The target is Cx9C motif-containing protein 4, mitochondrial, from Agaricomycetes.

Target sequence: MPSKPACQAEACDLQSCLNKHAYQPEKCDTVLRQLYECCDKFHTETSGSGESSACPQHSVVQRWLRNHPKGGA

Starting nanobody, numbered sequentially along the chain: QVQLVESGGGLVQAGDSLRLSCAASGLTLSDYIVGWFRQAPGREREFVASILWSIGLTYGTDSVKGRFAISRDNAKNTMYLQMNSLKPEDTAVYYCAAVRILAGRPSEVYWGQGTQVTVSS

This is the structural model for those sequences.
């Protein structure tokens, strides 16, 4: 039985959201953020050496989170 | 240049099978969720089935479960929709679409031109 990739549940949620909204990604920022927060934690916990097919490379995740801060002011 | 090209549509009788293909060029599908949508005359475009390419995770809408199966051929950069036990209600233009999620810009969305599927009773 193959092991489940890290953050697969969050990737599932993103897929479901995108399908529901006919691939309008701006309607799915919350679930995308949840996936990227999971992926950031995964990359940090594996010190950048782990890979998950559900996660972008760490630099991509960090760039997105930097450009989409959760809080306003 | 990015292209998604559907093929395999046609006119069939109820109970028949068809296999649709969506061939991608100019992009690597491993960064994408790729899916099939359909639109019948006078109706809104609706989701049919999708695959998260990198891990092979598939979804299908309830109305097609058990009849349609989505699959991928990574070597050919091609997604398929096997449609069995077709019904007149499945009559629509079928579109493939891809949305990029694994390279930091999930706003990149591509749509194919569509292929007509007509199921006569």
């Amino acid at each position: 039985m193959p092991s489940k990739p890290a953050c697969q549940a969050e990737a599932c949620d993103l897929q479901s959201c995108l399908n529901k909204h006919a691939y309008q990604p701006e309607k799915c920022d919350t679930v995308l953020r949840q996936l990227y927060e999971c992926c950031d934690k995964f990359h940090t916990e594996t010190s950048g050496s782990g890979e998950s097919s559900a996660c972008p490379q760490h630099s991509v995740v960090q760039r997105w989170l930097r450009n989409h801060p959760k809080g306003g002011a | 240049q990015v292209q998604l090209v559907e093929s395999g549509g046609g006119l069939v009788q109820a109970g028949d099978s068809l296999r649709l293909s969506c061939a991608a060029s100019g992009l690597t599908l491993s960064d994408y969720i790729v899916g099939w949508f359909r639109q019948a005359p006078g109706r809104e475009r609706e989701f049919v089935a999708s695959i998260l390419w990198s891990i092979g995770l598939t979804y299908g809408t309830d109305s097609v479960k058990g009849r349609f199966a989505i699959s991928r051929d990574n070597a050919k950069n091609t997604m398929y929709l096997q449609m069995n036990s077709l019904k007149p209600e499945d009559t629509a233009v079928y579109y493939c679409a891809a949305v990029r999620i694994l390279a930091g810009r999930p706003s990149e969305v591509y749509w194919g031109q569509g292929t007509q599927v007509t199921v006569s009773s």

All structures and binding effects here are predicted by a model, and none is an experimental result.

## Histidine in CDR3

What does I51V/L102H do to the starting nanobody? It ranks about the same, so the parent stays. In CDR2, valine only grazes target Q15, as isoleucine does. In CDR3, L102 rests against target C55 and P56, while histidine keeps only P56. Binder V99 picks up target P25, which may offset that loss.

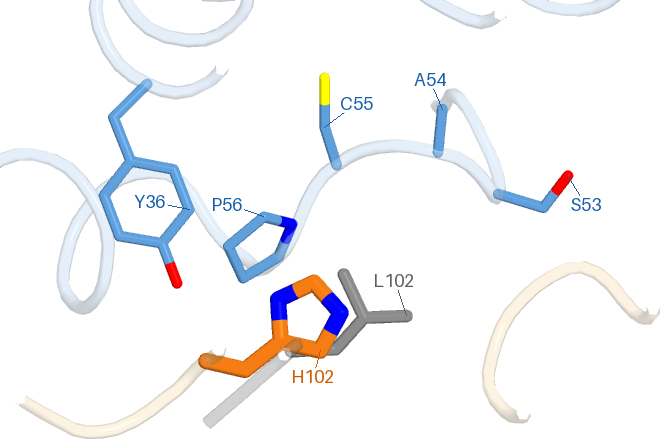
L102H near target C55 and P56, with the old side chain in gray, the new one in orange and target residues in blue. The close-ups each come from a single predicted structure, whose polar contacts are dashed; the text goes by what most predictions agree on, which may be fewer bonds.

## Two valines

How does the CDR3 mutant I101V/P106V fare? Predicted affinity is essentially unchanged, and neither substitution is kept. V101 still meets target L14 and keeps the backbone hydrogen bond to target Y36, while V106 takes over proline's contacts with target P25 and L32. Small nonpolar side chains seem enough for both jobs.

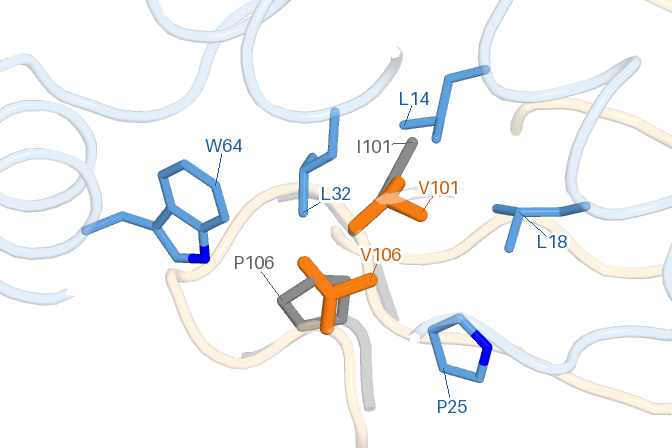
I101V/P106V among target L14, L18, P25, L32 and W64.

## A charge at 51

What happens with I51D in CDR2? The mutant ranks worse, and the model cannot place it reliably on the target. Isoleucine hardly reaches target Q15, so lost contact explains little. This position usually faces a nanobody's own core, where valine would fit but a charge could unsettle the loop.

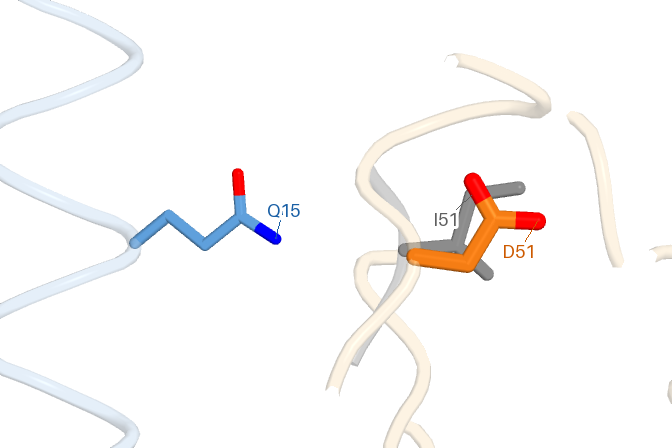
I51D near target Q15, with the mutant laid onto the parent's pose.

## A charge at 52

And aspartate one position along, L52D? The ranking holds about level, and the parent stays. Leucine's contact with target A11 gives way to a faint touch on Q15. Binder L57 loses target C12 and its backbone bond to Q15, and binder I101 loses its bond to Y36. Meanwhile I101 gains target P25 and L32, and binder A103 gains W64, so the rearrangements may cancel out.

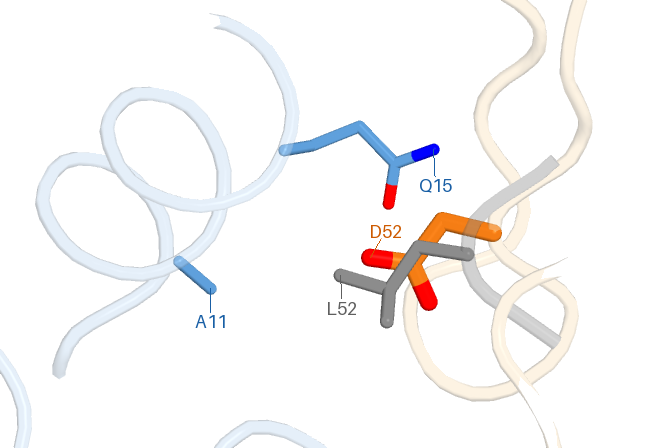
L52D beside target A11 and Q15.

## An isomer in CDR1

Does I33L change anything? There is no clear predicted gain or loss, and it is not kept. Isoleucine lies against target Q15, and leucine extends that contact to L18 and Y23. Touching more of the target does not automatically improve a design.

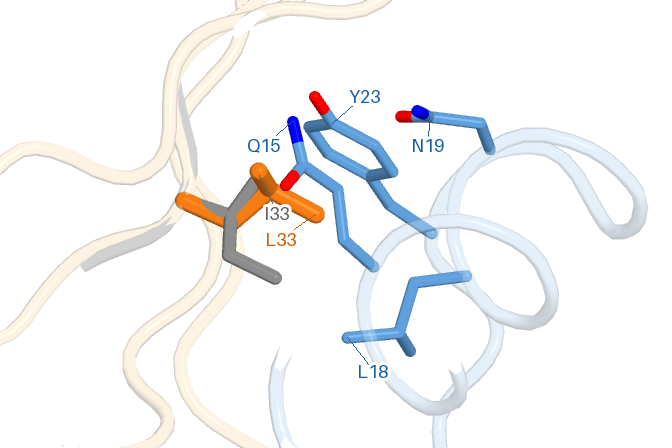
I33L with target Q15, L18, N19 and Y23.

## Threonine at 52

What about L52T? This mutant is less likely to bind, by the model, and its placement is uncertain. Leucine's contact with target A11 may be at stake, but aspartate gives that up with no penalty. Threonine's branching close to the backbone might suit the loop poorly, though the contacts cannot settle it.

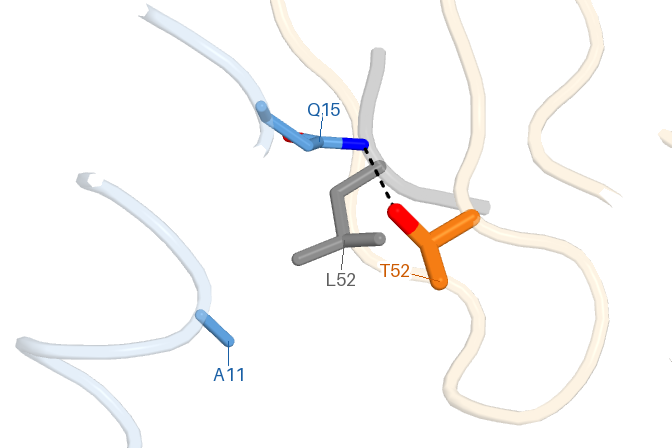
L52T near target A11 and Q15.

## Positions 52 and 109

How does L52F/V109T compare? It ranks better and becomes the parent. The larger F52 keeps target A11 and also covers Q15. In CDR3, T109 gives up valine's contact with target P25 but stays against Y23, and its hydroxyl allows a hydrogen bond to that residue's backbone.

Elsewhere, binder I33 reaches target L14, binder I55 reaches A54, and the backbone of binder V34 bonds to Y23. Either substitution, or both, could be responsible for the gain.

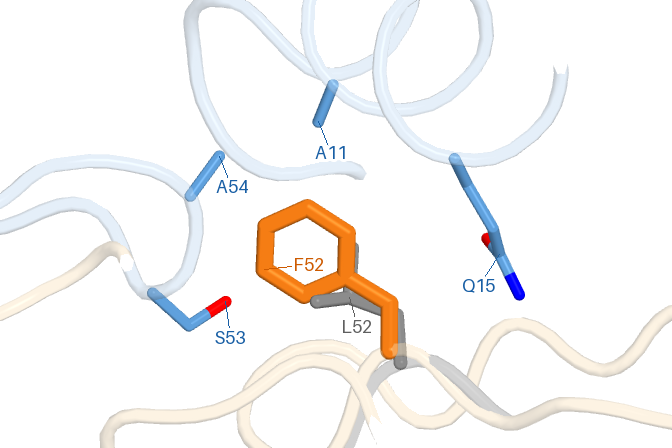
L52F with target A11, Q15, S53 and A54.

## Positions 34 and 102

What does V34S/L102H do to the new parent? Predicted affinity is lower, and no dependable pose emerges. In the parent, V34 in CDR1 bonds to target Y23 through its backbone, and L102 lies against target C55 and P56. Histidine was tolerated in an earlier mutant, which casts suspicion on serine. Side chain 34 normally points into the nanobody core, so a small polar one might loosen CDR1.

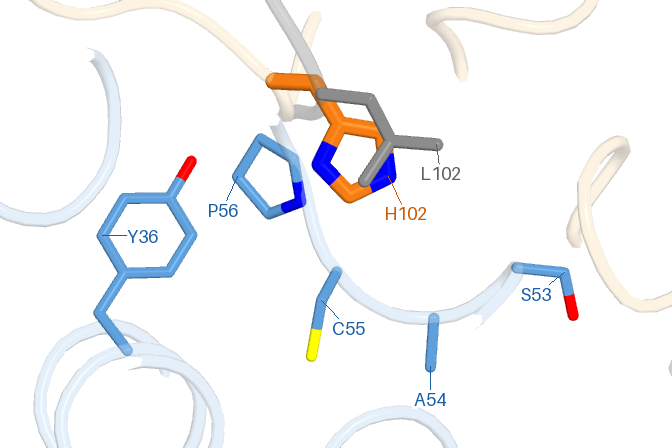
L102H near target Y36 and the S53 to P56 loop.

## Phenylalanine at 102

What comes of L102F alone? It brings a predicted gain and is carried forward. Phenylalanine retains leucine's contacts with target C55 and P56 and adds A54. A broad nonpolar ring probably covers this loop more fully, and with no other substitution present, the improvement belongs to F102.

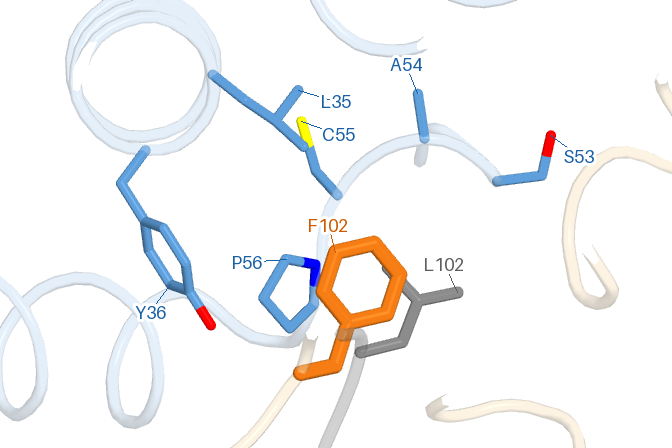
L102F with target L35, Y36, A54, C55 and P56.

## Positions 107 and 109

How does the CDR3 pair S107D/T109F rank? Far worse, with no trustworthy placement on the target. In the parent, S107 sits against target P25, and T109 touches Y23 and bonds to its backbone. Aspartate would put a charge beside a nonpolar ring, while phenylalanine adds bulk and lacks threonine's hydroxyl. Either could hurt, and the parent stays.

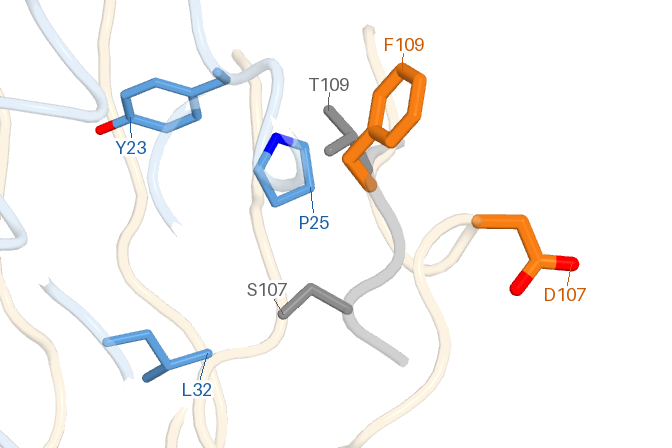
S107D/T109F near target Y23, P25 and L32.

## Small residues in CDR3

What follows from A103S/G104A? The mutant is more likely to bind, by the model, and takes over as parent. S103 preserves alanine's backbone hydrogen bond to target Y36. G104 offers a backbone bond to target N67, whereas A104 brings a methyl group against R63. Replacing glycine may also stiffen the loop, though neither substitution is tested alone.

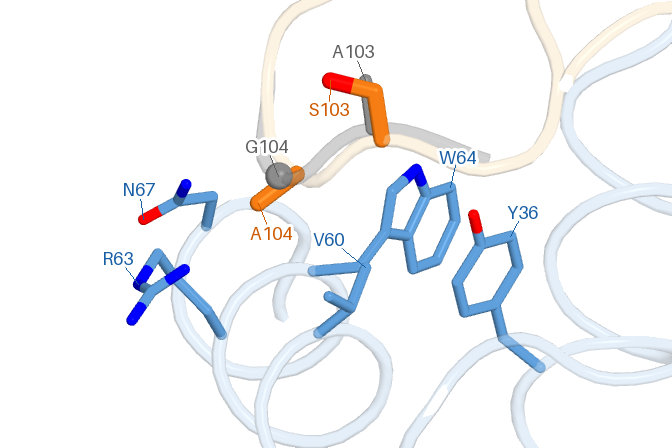
A103S/G104A with target Y36, V60, R63, W64 and N67.

## Positions 34 and 59

What is the effect of V34M/Y59K? Predicted affinity is higher, and both substitutions are kept. M34 maintains the backbone bond to target Y23 and remains hydrophobic. The visible change is in CDR2, where Y59 only skims target Q15 and N19. Lysine lays its long chain along target C12 and Q15 and hydrogen bonds to S16. That plausibly helps, although methionine may contribute from within the fold.

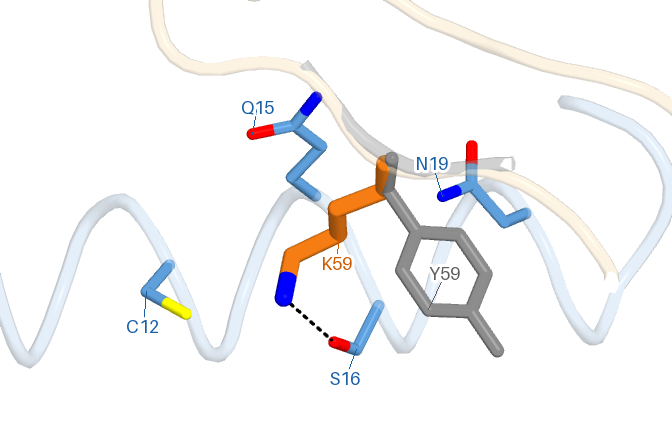
Y59K with target C12, Q15, S16 and N19.

## Proline in CDR1

Where does I33P/F102L land? It is a large predicted loss. P33 trades isoleucine's contacts with target L14 and Q15 for L18. L102 leaves the target's A54 to P56 loop for L14, L35 and Y36. CDR2 suffers too, as binder I55 loses target A54 and binder L57 no longer lies against C12 and Q15. Undoing F102 probably costs something, and proline may distort CDR1 as well.

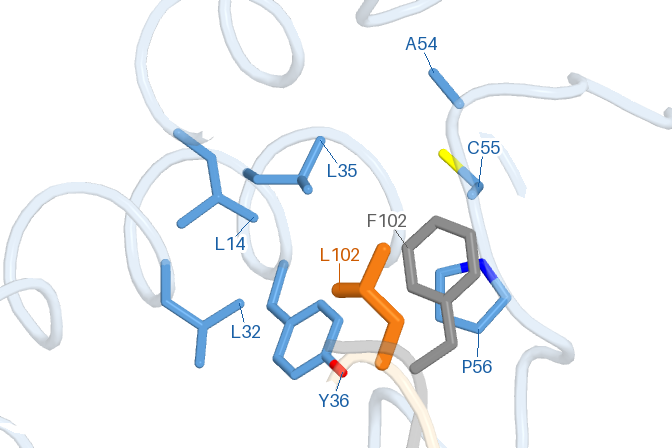
F102L with target L14, L35, Y36 and the A54 to P56 loop.

## Two tyrosines

What if both rings gain a hydroxyl, in F52Y/F102Y? The mutant ranks worse, so the phenylalanines stay. Y52 touches target A11 and Q15 as before. Y102 hydrogen bonds to the backbone of target S53 and A54 and still meets P56, but it loses C55, while binder I33 loses target L14. The new bonds may not repay the cost of taking hydroxyls out of water.

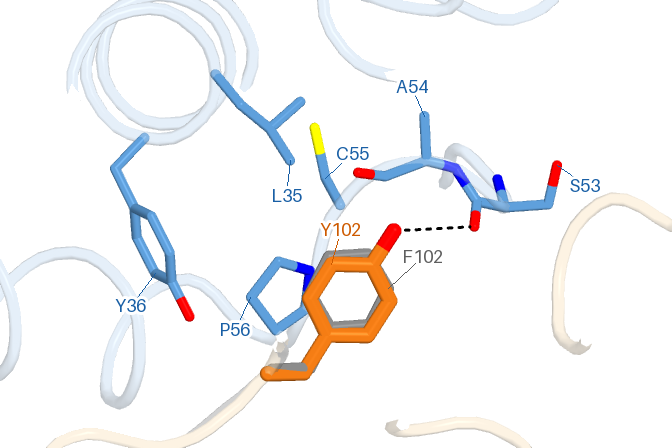
F102Y with target S53, A54, C55 and P56.

## Glutamine in CDR2

Does S54Q make a difference? The ranking hardly moves, and serine stays. Both side chains touch target S53 and hydrogen bond to its backbone, and binder I101 adds a contact with target L32. The site seems to accept a short or a long polar group.

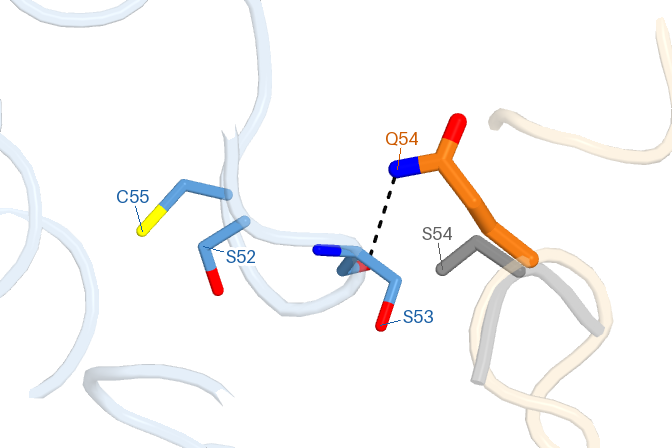
S54Q beside target S52, S53 and C55.

## Tryptophan at 109

How does T109W do? Predicted affinity is lower, and the parent stands. Tryptophan leans on target P25 but forfeits both threonine's contact with Y23 and the bond to its backbone. Together with the mutant containing F109, this suggests that a large ring fits poorly here.

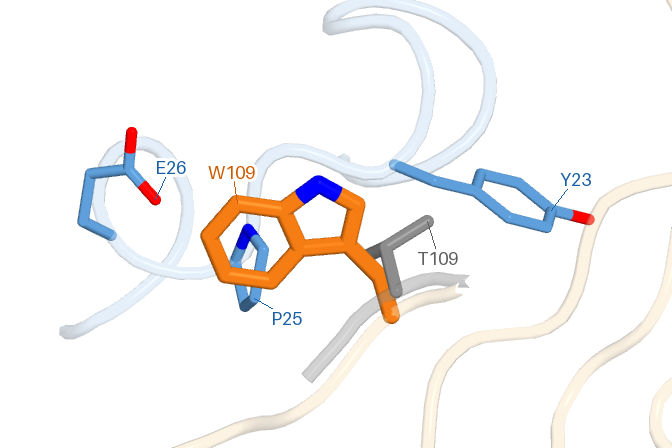
T109W near target Y23, P25 and E26.

## Positions 35 and 103

What does G35P/S103N bring? The mutant ranks far worse. In CDR1, proline touches target Y23 but lacks the amide hydrogen that glycine can donate to it. Binder M34 loses its bond to Y23 too, A97 loses contact with that ring, and V99 loses target L18.

Binder I33 and F47 now meet Y23, S50 gains a backbone bond to target Q15, and N103 adds a bond to target W64 while keeping Y36. Disruption around Y23 seems the likelier cause of the loss.

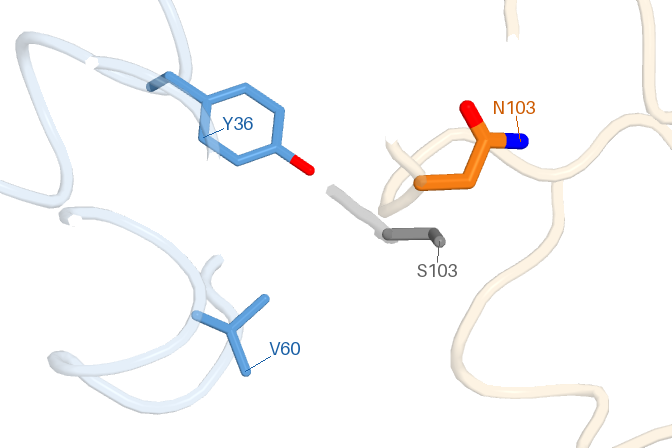
S103N with target Y36 and V60.

## Positions 35 and 101

And G35N/I101V? By the model, it is much less likely to bind. N35 makes no stable target contact, and binder M34 and A97 again lose Y23. V101 gives up target L14 and the bond to Y36, only brushing L32 and W64, and binder I33 also loses L14. Since V101 was tolerated earlier, the likely problem is a side chain at 35 crowding out target Y23.

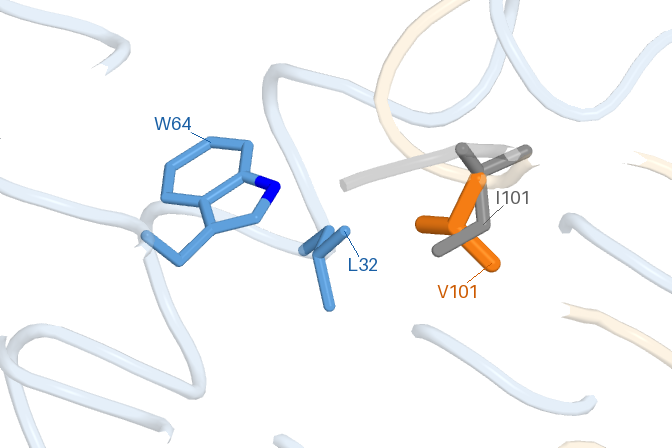
I101V near target L32 and W64, with the parent laid onto the mutant's pose.

## Positions 59 and 102

What happens with K59Y/F102I? Predicted affinity is far lower, and the parent stays. Tyrosine surrenders lysine's contacts with target C12 and Q15 and its bond to S16, scarcely reaching Q15 and N19. I102 leaves the target's A54 to P56 loop and only grazes Y36 and W64. Two separate patches lose their contacts, and their shares of the loss cannot be separated.

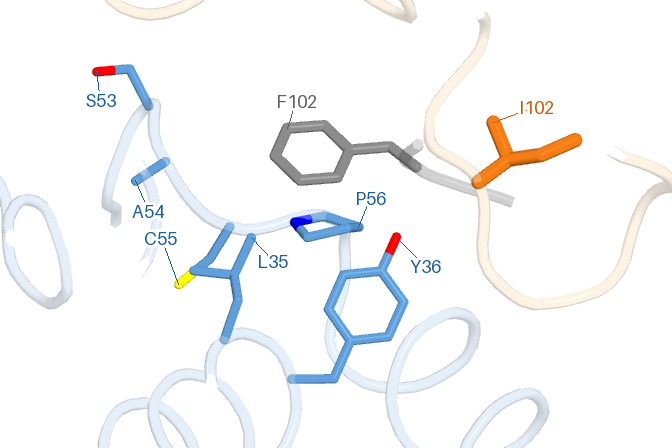
F102I near target L35, Y36 and the S53 to P56 loop.

## What the target wants

The best design carries V34M/L52F/Y59K/L102F/A103S/G104A/V109T. It ranks far better than the starting nanobody, and the model is confident of its interface.

Its sequence: QVQLVESGGGLVQAGDSLRLSCAASGLTLSDYIMGWFRQAPGREREFVASIFWSIGLTKGTDSVKGRFAISRDNAKNTMYLQMNSLKPEDTAVYYCAAVRIFSARPSETYWGQGTQVTVSS

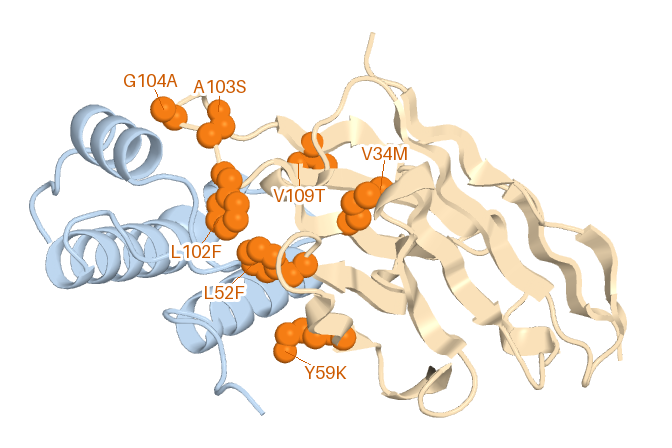
The whole complex, with the target in pale blue, the binder in pale orange and side chains that differ from the start as orange spheres.

The predictions favor a close fit around target Y23. Binder M34 and G35 bond to it through their backbones, while F37, A97, V99 and T109 surround it. That argues for glycine at 35, a hydrophobic residue at 34 and a compact one at 109, preferably threonine.

Along the target helix from A11 to N19, the preferred binder has nonpolar I33, F52 and L57, with S50 and K59 supplying hydrogen bonds to target Q15, N19 and S16. F52 and K59 each arrived with a partner, so their individual value is less certain.

The clearest preference is for binder F102 against target A54, C55 and P56. Beside it, binder I101 and S103 make backbone bonds to target Y36, and A104 touches R63 and, in this design, bonds to N67. Binder positions 54 and 106 appear more forgiving.

The predictions disfavor aspartate at binder position 51, threonine at 52 and large rings at 109. On evidence from paired substitutions, they also argue against proline at 33, serine at 34, replacing G35 or F102, and possibly aspartate at 107. Extra hydrogen bonds alone are a poor guide, since mutants that gain them while losing established contacts can still rank worse.